The target is a phosphopantetheine-binding protein from Symbiobacterium.

Target sequence: MNLKYEALKVIREQVGDRGIGLTTTVAALTEKYETSIEQLVEALESEFGVELSEELVVDAETVGDLCALVARADE

Starting minibinder sequence: QTAEEVVEELTRGAQRNKLRFLGLTEAEVSPGDEARWLKKFRRVARRIVRRRLLRAGYSGPILESLAKEAQ

Predicted structure:
């Protein structure tokens, strides 16, 4: 089971763009869509039952970084 | 919708998603594992709800109750 990939699916559904990849930057994502980083984090927390540290979220540069935080928090 | 109702929704949602990710039904999970997962998910859900209320400017007894139950 690869929770990182499951988190990517949640982000893709949230913004409505299946072209989002792990290397897509969070800044590019939030600039292109009317989705905030806070809304993405809330969606991930709700879906996986995890709490994501704001300190680690601020340091996440890419979608892949966010997805890795979800996988680590689920451990 | 009350804070406790939100906590329970988050807890049940996380449990369902955990089973889906593992490819299991509720019948296939030992009662001990299920109890451990629900306890964790409920604790995390209380923390999430408390943080969201603080961010929204709430204060008072509801936050104190959630903090005690999140320990």
């Amino acid at each position: 089971m690869n929770l990182k990939y499951e988190a990517l699916k949640v982000i893709r559904e949230q913004v409505g763009d299946r072209g989002i990849g792990l290397t897509t930057t969070v800044a590019a994502l939030t600039e292109k869509y009317e989705t905030s980083i806070e809304q993405l984090v809330e969606a991930l927390e709700s879906e996986f039952g995890v709490e994501l540290s704001e300190e680690l979220v601020v340091d996440a540069e890419t979608v892949g970084d966010l997805c890795a935080l979800v996988a680590r928090a689920d451990e | 919708q009350t804070a406790e109702e939100v906590v329970e929704e988050l807890t049940r949602g996380a449990q369902r998603n955990k089973l889906r990710f593992l490819g299991l039904t509720e019948a296939e999970v030992s009662p001990g594992d299920e109890a451990r997962w629900l306890k964790k998910f409920r604790r995390v859900a209380r923390r999430i709800v408390r943080r969201r209320l603080l961010r929204a400017g709430y204060s008072g007894p509801i936050l104190e109750s959630l903090a005690k139950e999140a320990q």

All structures and changes in binding described here are computed predictions, not laboratory measurements.

Round 1 makes the swaps Arg51Lys/Arg52Ala in the binder's second helix. Arg51 forms salt bridges with the target's Glu45 and Glu51, while Arg52 hydrogen-bonds to the target's Ser46. Introducing the pair is predicted to lower binding, so the starting design remains the incumbent, the best so far. The variant has no reliable placement on the target. Lysine keeps the positive charge but lacks arginine's broad, hydrogen-bonding guanidinium group, and alanine offers no side-chain hydrogen bond, so either loss could matter.

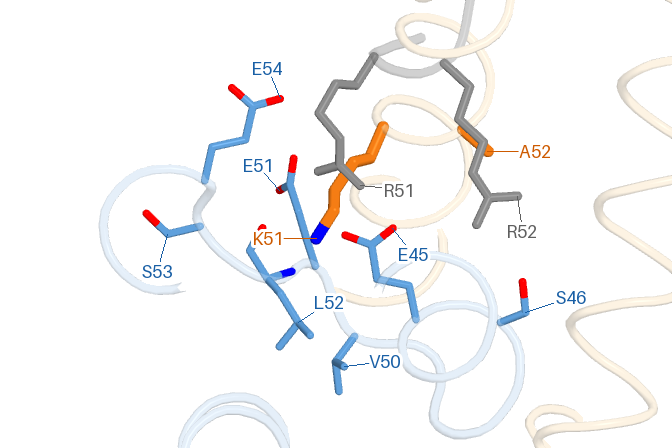
Arg51Lys/Arg52Ala laid onto the earlier pose, with old side chains gray, new ones orange, and target residues, including Glu45, Ser46 and Glu51, blue. These views use one predicted model apiece and draw its polar contacts as dashes; the text goes by what most predictions agree on, which may be fewer bonds.

Round 2 replaces the same two arginines, with their salt bridges and hydrogen bond, through Arg51Tyr/Arg52Tyr. Following these swaps, the modelled complex is less stable than the incumbent's, and its geometry is uncertain. Tyrosine can donate a hydrogen bond but is uncharged, which probably suits this acidic target helix less well.

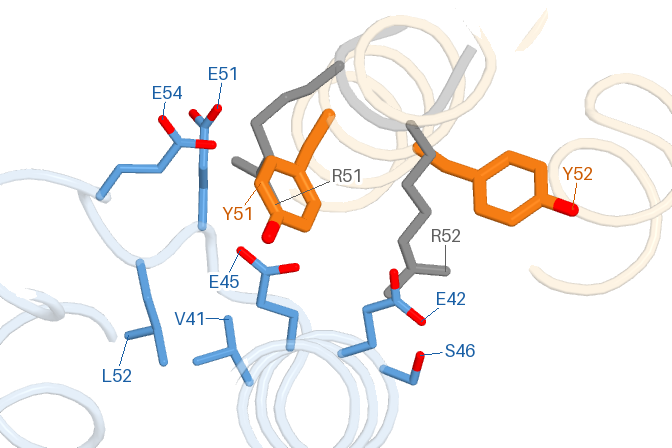
Arg51Tyr/Arg52Tyr laid onto the earlier pose, near target Glu42, Glu45, Ser46 and Glu51.

Round 3 tries Arg51His/Arg55Val, changing the binder's salt-bridge partners for target Glu45 and Glu51 and for target Glu54, respectively. Against the target, this variant is predicted to perform worse than the incumbent. No dependable arrangement emerges. Histidine is short and mostly neutral, and valine is nonpolar, so lost charge pairing is again a plausible cause.

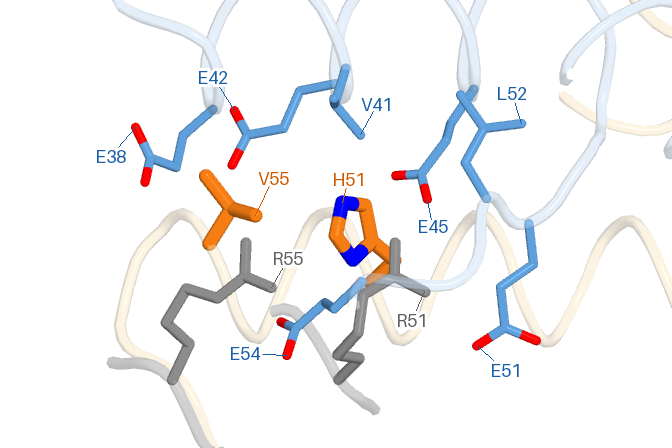
Arg51His/Arg55Val laid onto the earlier pose, near target Glu45, Glu51 and Glu54.

Round 4 evaluates Leu10Asp/Phe41Asn. Leu10, in the binder's first helix, rests against target Ser46, and Phe41, in the second, covers Gly49 in a target loop. This binder is expected to bind more weakly than the incumbent, and its contacts cannot be assigned with confidence. Both swaps replace hydrophobic packing with small polar groups, and aspartate may also be repelled by the acidic target.

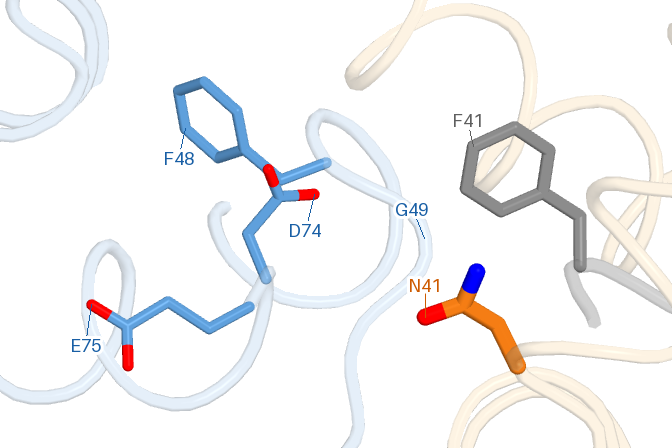
Phe41Asn laid onto the earlier pose, near target Phe48, Gly49 and Asp74.

Round 5 brings Gly13Gln/Phe21Arg to the first helix. Gly13 has no persistent target contact, whereas Phe21 lies against the target's Met1, Leu3, Glu6 and Phe48. Introducing these swaps is predicted to raise binding greatly, and the variant becomes the incumbent. Arg21 still packs against target Met1 and Phe48, and Gln13 finds no steady partner, so the contacts alone do not explain the gain. Glutamine may steady the helix relative to flexible glycine, and arginine may suit the acidic surroundings, but their contributions cannot be separated.

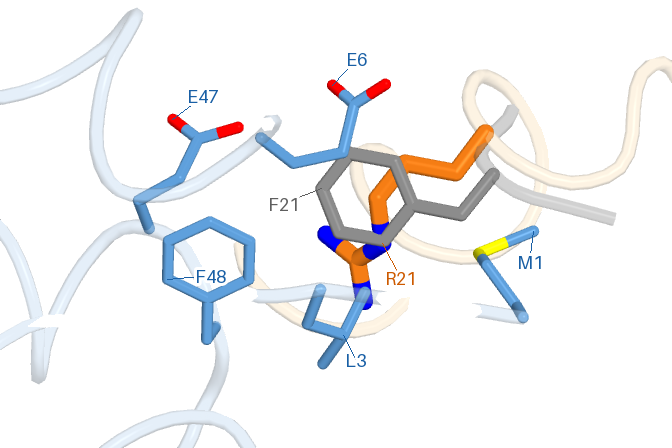
Phe21Arg with target Met1, Leu3, Glu6, Glu47 and Phe48.

Round 6 makes Leu22Thr/Arg46Tyr. Leu22, in the first helix, leans on target Met1, while Arg46, in the second, has no lasting contact with the target. Following the swaps, the computed complex is more stable, and both are carried forward. Thr22 only grazes target Met1, binder Arg21 loses its packing there, and Tyr46 makes no steady contact. Nothing in these contacts accounts for the improvement.

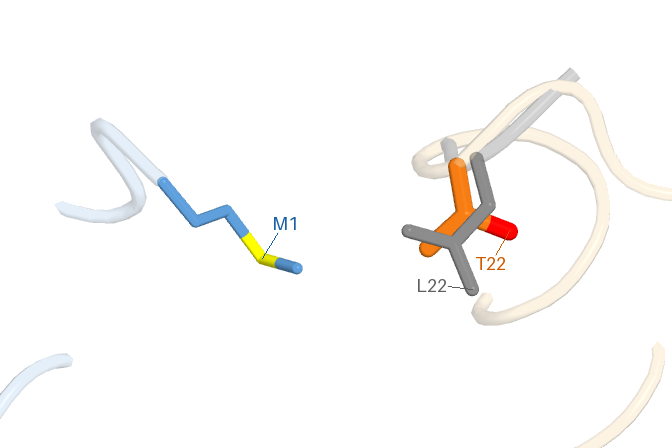
Leu22Thr beside target Met1.

Round 7 tests Phe41His/Arg51Glu. In the incumbent, Phe41 covers target Gly49 and Arg51 pairs with target Glu45. The variant performs worse than the incumbent in the prediction. His41 keeps the packing, but the binder's new Glu51 puts a negative charge close to target Glu45. Elsewhere, binder Arg20 trades its salt bridge with target Glu47 for one with Glu6, binder Arg47 gains one with target Glu45, and binder Asn17 stops packing against target Glu47. Charge repulsion is a likely cost, although the histidine may contribute.

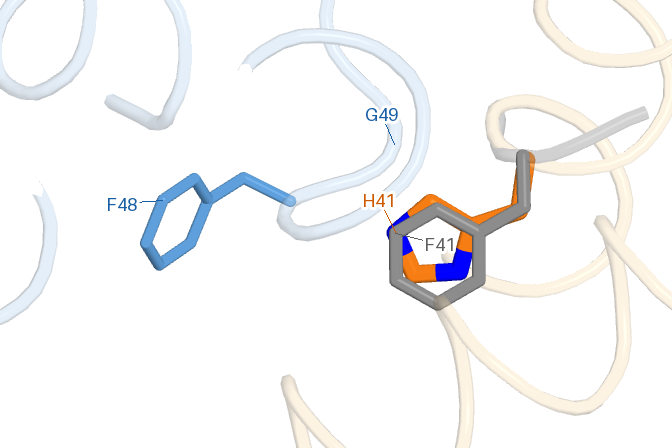
Phe41His with target Phe48 and Gly49.

Round 8 evaluates Lys40Trp/Phe41Leu. Lys40, in the second helix, touches target Val50, hydrogen-bonds to the backbone of target Ala73 and forms a salt bridge with target Asp74. Its neighbor Phe41 sits on target Gly49. This binder is predicted to bind far more weakly than the incumbent, with no trustworthy bound position. Tryptophan cannot replace the salt bridge, and branched leucine may fit the exposed backbone at a glycine less well than a flat ring does.

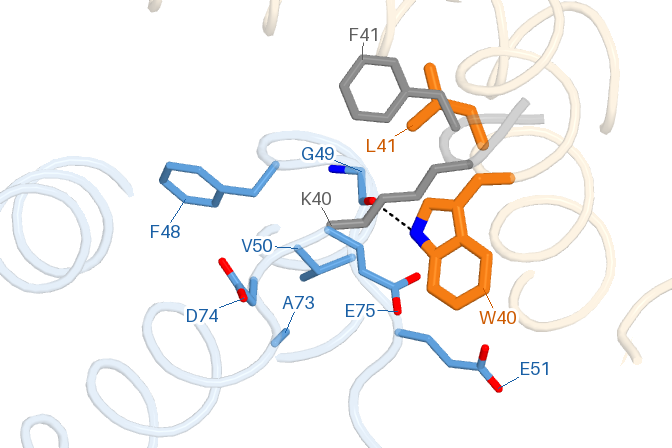
Lys40Trp/Phe41Leu with target Gly49, Val50, Ala73 and Asp74.

Round 9 turns to the first helix with Ala14Gly/Arg20Ser. Ala14 brushes the target's Ser46, Glu47 and Gly49, and Arg20 forms a salt bridge with that same Glu47. Introducing the pair is expected to lower binding sharply relative to the incumbent. How the variant would sit is unclear. Glycine may loosen the helix just where it approaches the target, while serine gives up a charge pair.

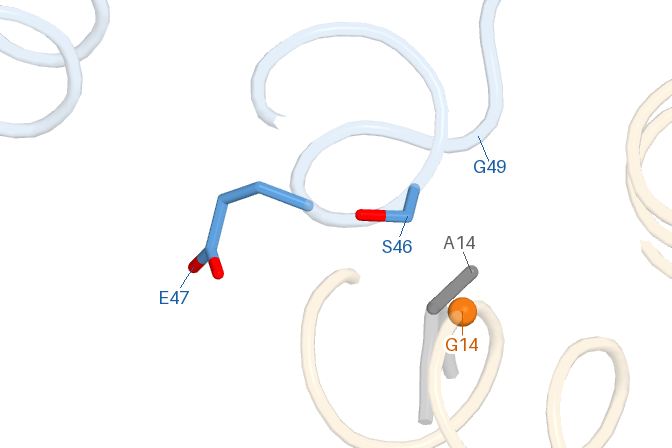
Ala14Gly facing target Ser46, Glu47 and Gly49.

Round 10 combines Ala14Leu/Lys40Tyr. Ala14 lies lightly against target Ser46, Glu47 and Gly49, while Lys40 reaches target Val50, Ala73 and Asp74. Following these swaps, the modelled complex is much less stable than the incumbent's and has no well-defined arrangement. Leucine may crowd a space that fits a methyl group, and tyrosine removes the charge facing target Asp74. Together with round 9, this suggests that position 14 suits a small, helix-favoring residue, though neither round isolates it.

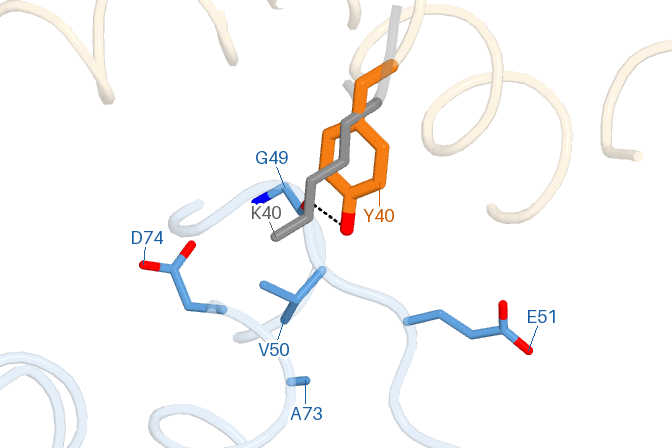
Lys40Tyr with target Val50, Ala73 and Asp74.

Round 11 makes Phe41Arg/Arg47Leu in the second helix. Phe41 rests on target Gly49, and Arg47 lies along target Glu51 and forms a salt bridge with it. Against the target, the variant is predicted to fare far worse than the incumbent. Yet Arg41 keeps the packing, hydrogen-bonds to the backbone of target Phe48 and pairs with target Asp74. Leu47 still touches target Glu51 but without the salt bridge, and binder Asn17 loses its packing against target Glu47. New polar contacts need not mean a better design: here they may fail to repay the loss of the ring, the charge at position 47, or both.

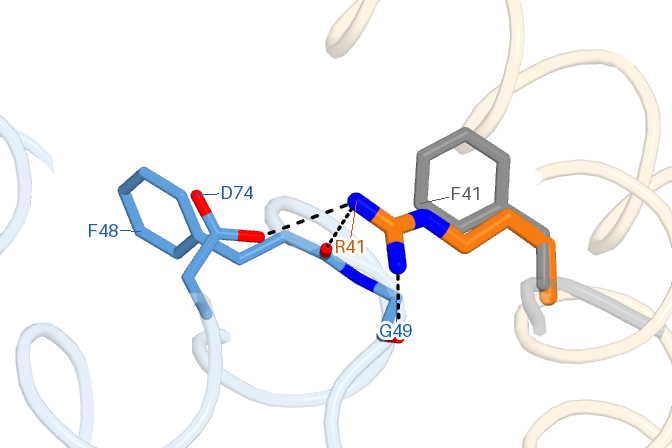
Phe41Arg with target Phe48, Gly49 and Asp74.

Round 12 evaluates Lys18Pro/Phe41Ile. Lys18, in the first helix, makes only glancing contact with target Asp74, and Phe41 covers target Gly49. Computed binding is far weaker than the incumbent's, and the binder cannot be placed reliably. Proline lacks the backbone amide hydrogen that a helix uses and probably distorts this one, while isoleucine may be a poor substitute for a flat ring.

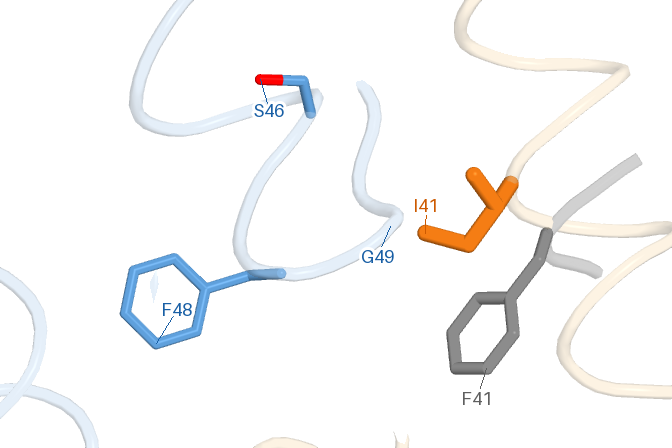
Phe41Ile with target Ser46, Phe48 and Gly49.

Round 13 tries Lys40Phe/Arg55Phe. Lys40 engages target Val50, Ala73 and Asp74, whereas Arg55 now only skims target Glu42. Introducing the two phenylalanines is predicted to lower binding greatly, leaving the incumbent in place and the variant's contacts unresolved. Both swaps remove positive charge near target carboxylates. Three different aromatics at position 40 have now accompanied large losses, which points toward a preference for lysine, although each came with another swap.

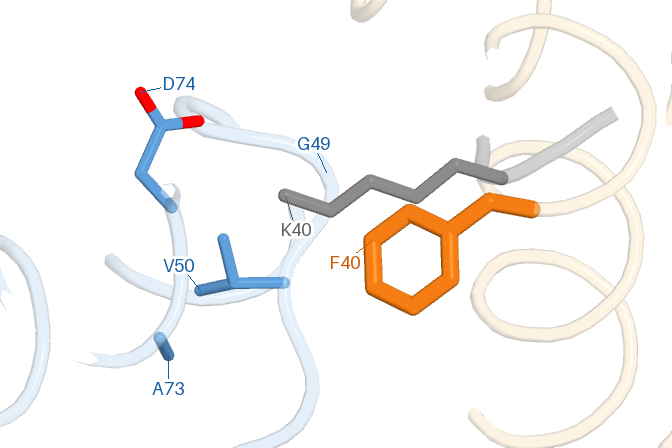
Lys40Phe with target Gly49, Val50, Ala73 and Asp74.

Round 14 makes Gln13Ala/Tyr46Arg, returning binder position 46 to its original residue. Neither Gln13 nor Tyr46 touches the target consistently. Following the swaps, the predicted complex is less stable than the incumbent's. The replacements also lack steady contacts, and binder Arg21 regains its packing against target Met1, so the contacts offer no explanation. At least one of Gln13 and Tyr46 appears to help indirectly.

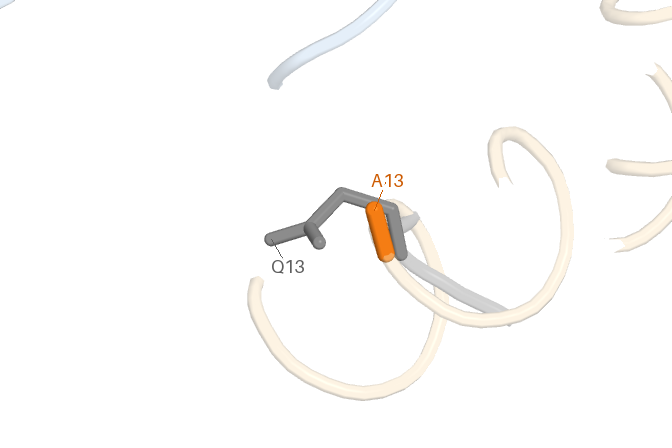
Gln13Ala, with no target residue near enough to be drawn.

Round 15 tests Arg20Thr/Arg55Leu. Arg20 pairs with target Glu47, and Arg55 just reaches target Glu42. In the prediction, this variant performs about on par with the incumbent, and the swaps are not kept. Thr20 has no steady partner, while Leu55 packs against target Glu38. Binder Arg21 gains a hydrogen bond to the backbone of target Phe48, and binder Arg47 adds a salt bridge with target Glu45 and a hydrogen bond to the backbone of target Leu52. These gains may offset the losses. Arg20 and Arg55 thus seem replaceable, which shifts suspicion in rounds 3, 9 and 13 toward binder positions 51, 14 and 40.

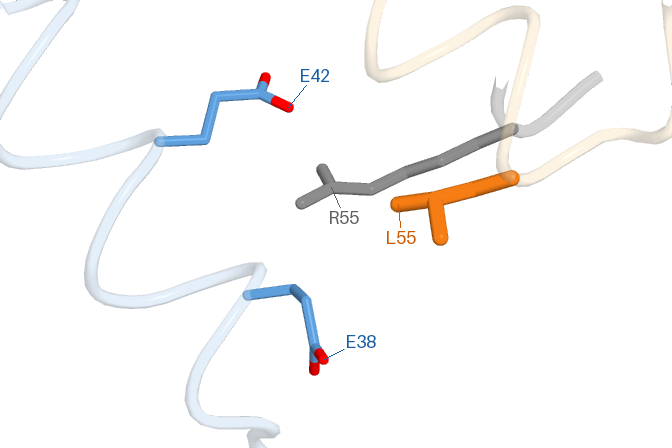
Arg55Leu with target Glu38 and Glu42.

Round 16 evaluates Gln15Tyr/Arg50Tyr, in the first and second helices respectively. Neither old residue has a persistent target contact. This binder is expected to bind more strongly than the incumbent and takes its place. The tyrosines make no steady contact themselves, but binder Arg47 gains a salt bridge with target Glu45 and a hydrogen bond to the backbone of target Leu52. The swaps may subtly adjust how the helices sit. Since the same Arg47 contacts appear in round 15 without a net gain, they are at best a partial explanation.

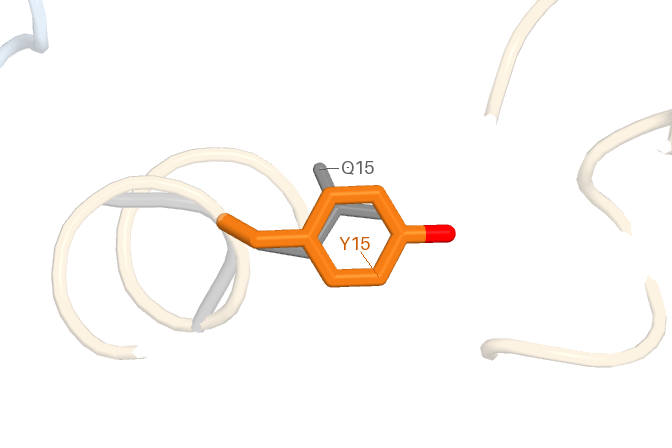
Gln15Tyr, with no target residue close enough to be shown.

Round 17 makes Arg47Leu/Ile48Tyr in the second helix. Arg47 now bridges to target Glu45 and Glu51 and bonds to the backbone of target Leu52, while Ile48 nestles against target Glu42, Glu45 and Ser46. Introducing the pair is predicted to lower binding far below the incumbent's, and no credible bound arrangement results. Leucine cannot make arginine's polar contacts, echoing round 11, and tyrosine may be too large for the space against the target helix.

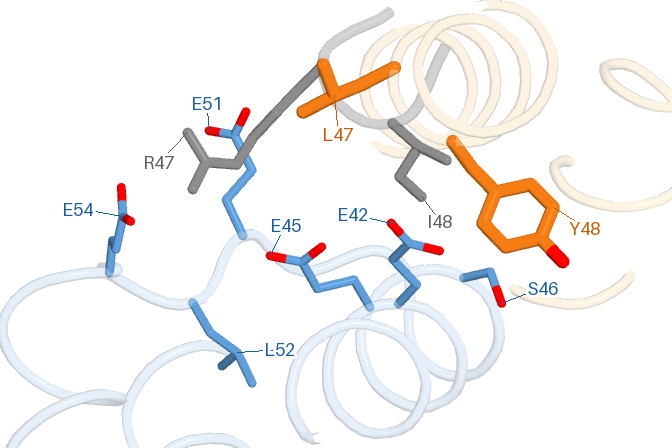
Arg47Leu/Ile48Tyr with target Glu42, Glu45, Ser46, Glu51 and Leu52.

The best design overall is the incumbent from round 16. It carries Gly13Gln/Gln15Tyr/Phe21Arg/Leu22Thr/Arg46Tyr/Arg50Tyr, has a confidently modelled interface, and is predicted to bind far better than the starting design.

Final sequence: QTAEEVVEELTRQAYRNKLRRTGLTEAEVSPGDEARWLKKFRRVAYRIVYRRLLRAGYSGPILESLAKEAQ

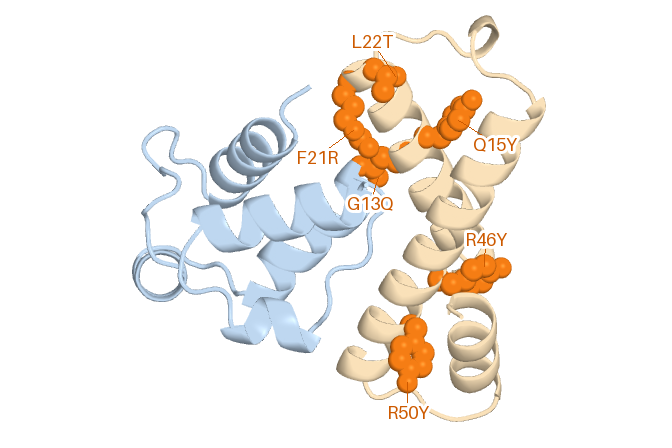
The final complex, with the target pale blue, the binder pale orange, and side chains that differ from the start as orange spheres.

The predictions favor a binder that meets this target's glutamates with positive side chains arranged around a compact hydrophobic patch. On the binder's second helix, Arg47 engages target Glu45, Glu51 and the Leu52 backbone, Arg51 pairs with target Glu45, and Arg52 and Arg55 pair with target Glu42. The patch consists of a flat, nonpolar Phe41 on target Gly49, Val44 on target Gly49 and Val50, and Ile48 against target Glu42, Glu45 and Ser46. On the first helix, Asn17 hydrogen-bonds to target Glu47, Arg20 forms a salt bridge with it, and Arg21 packs against target Met1 and Phe48. The predictions also favor keeping a small Ala14 and a charged Lys40, although neither is among the final model's main contacts, while positions 20 and 55 appear more forgiving.

Because every swap comes paired with another, these preferences remain inferences. The predictions disfavor replacing Arg47, Arg51 or Phe41, putting aromatics at position 40, adding bulk at 14 or 48, facing the target with acidic residues, and placing glycine or proline in the contacting part of the first helix. Each predicted gain leaves the second helix's contact residues in place and includes a swap at a position with no steady target contact, so such positions also deserve attention.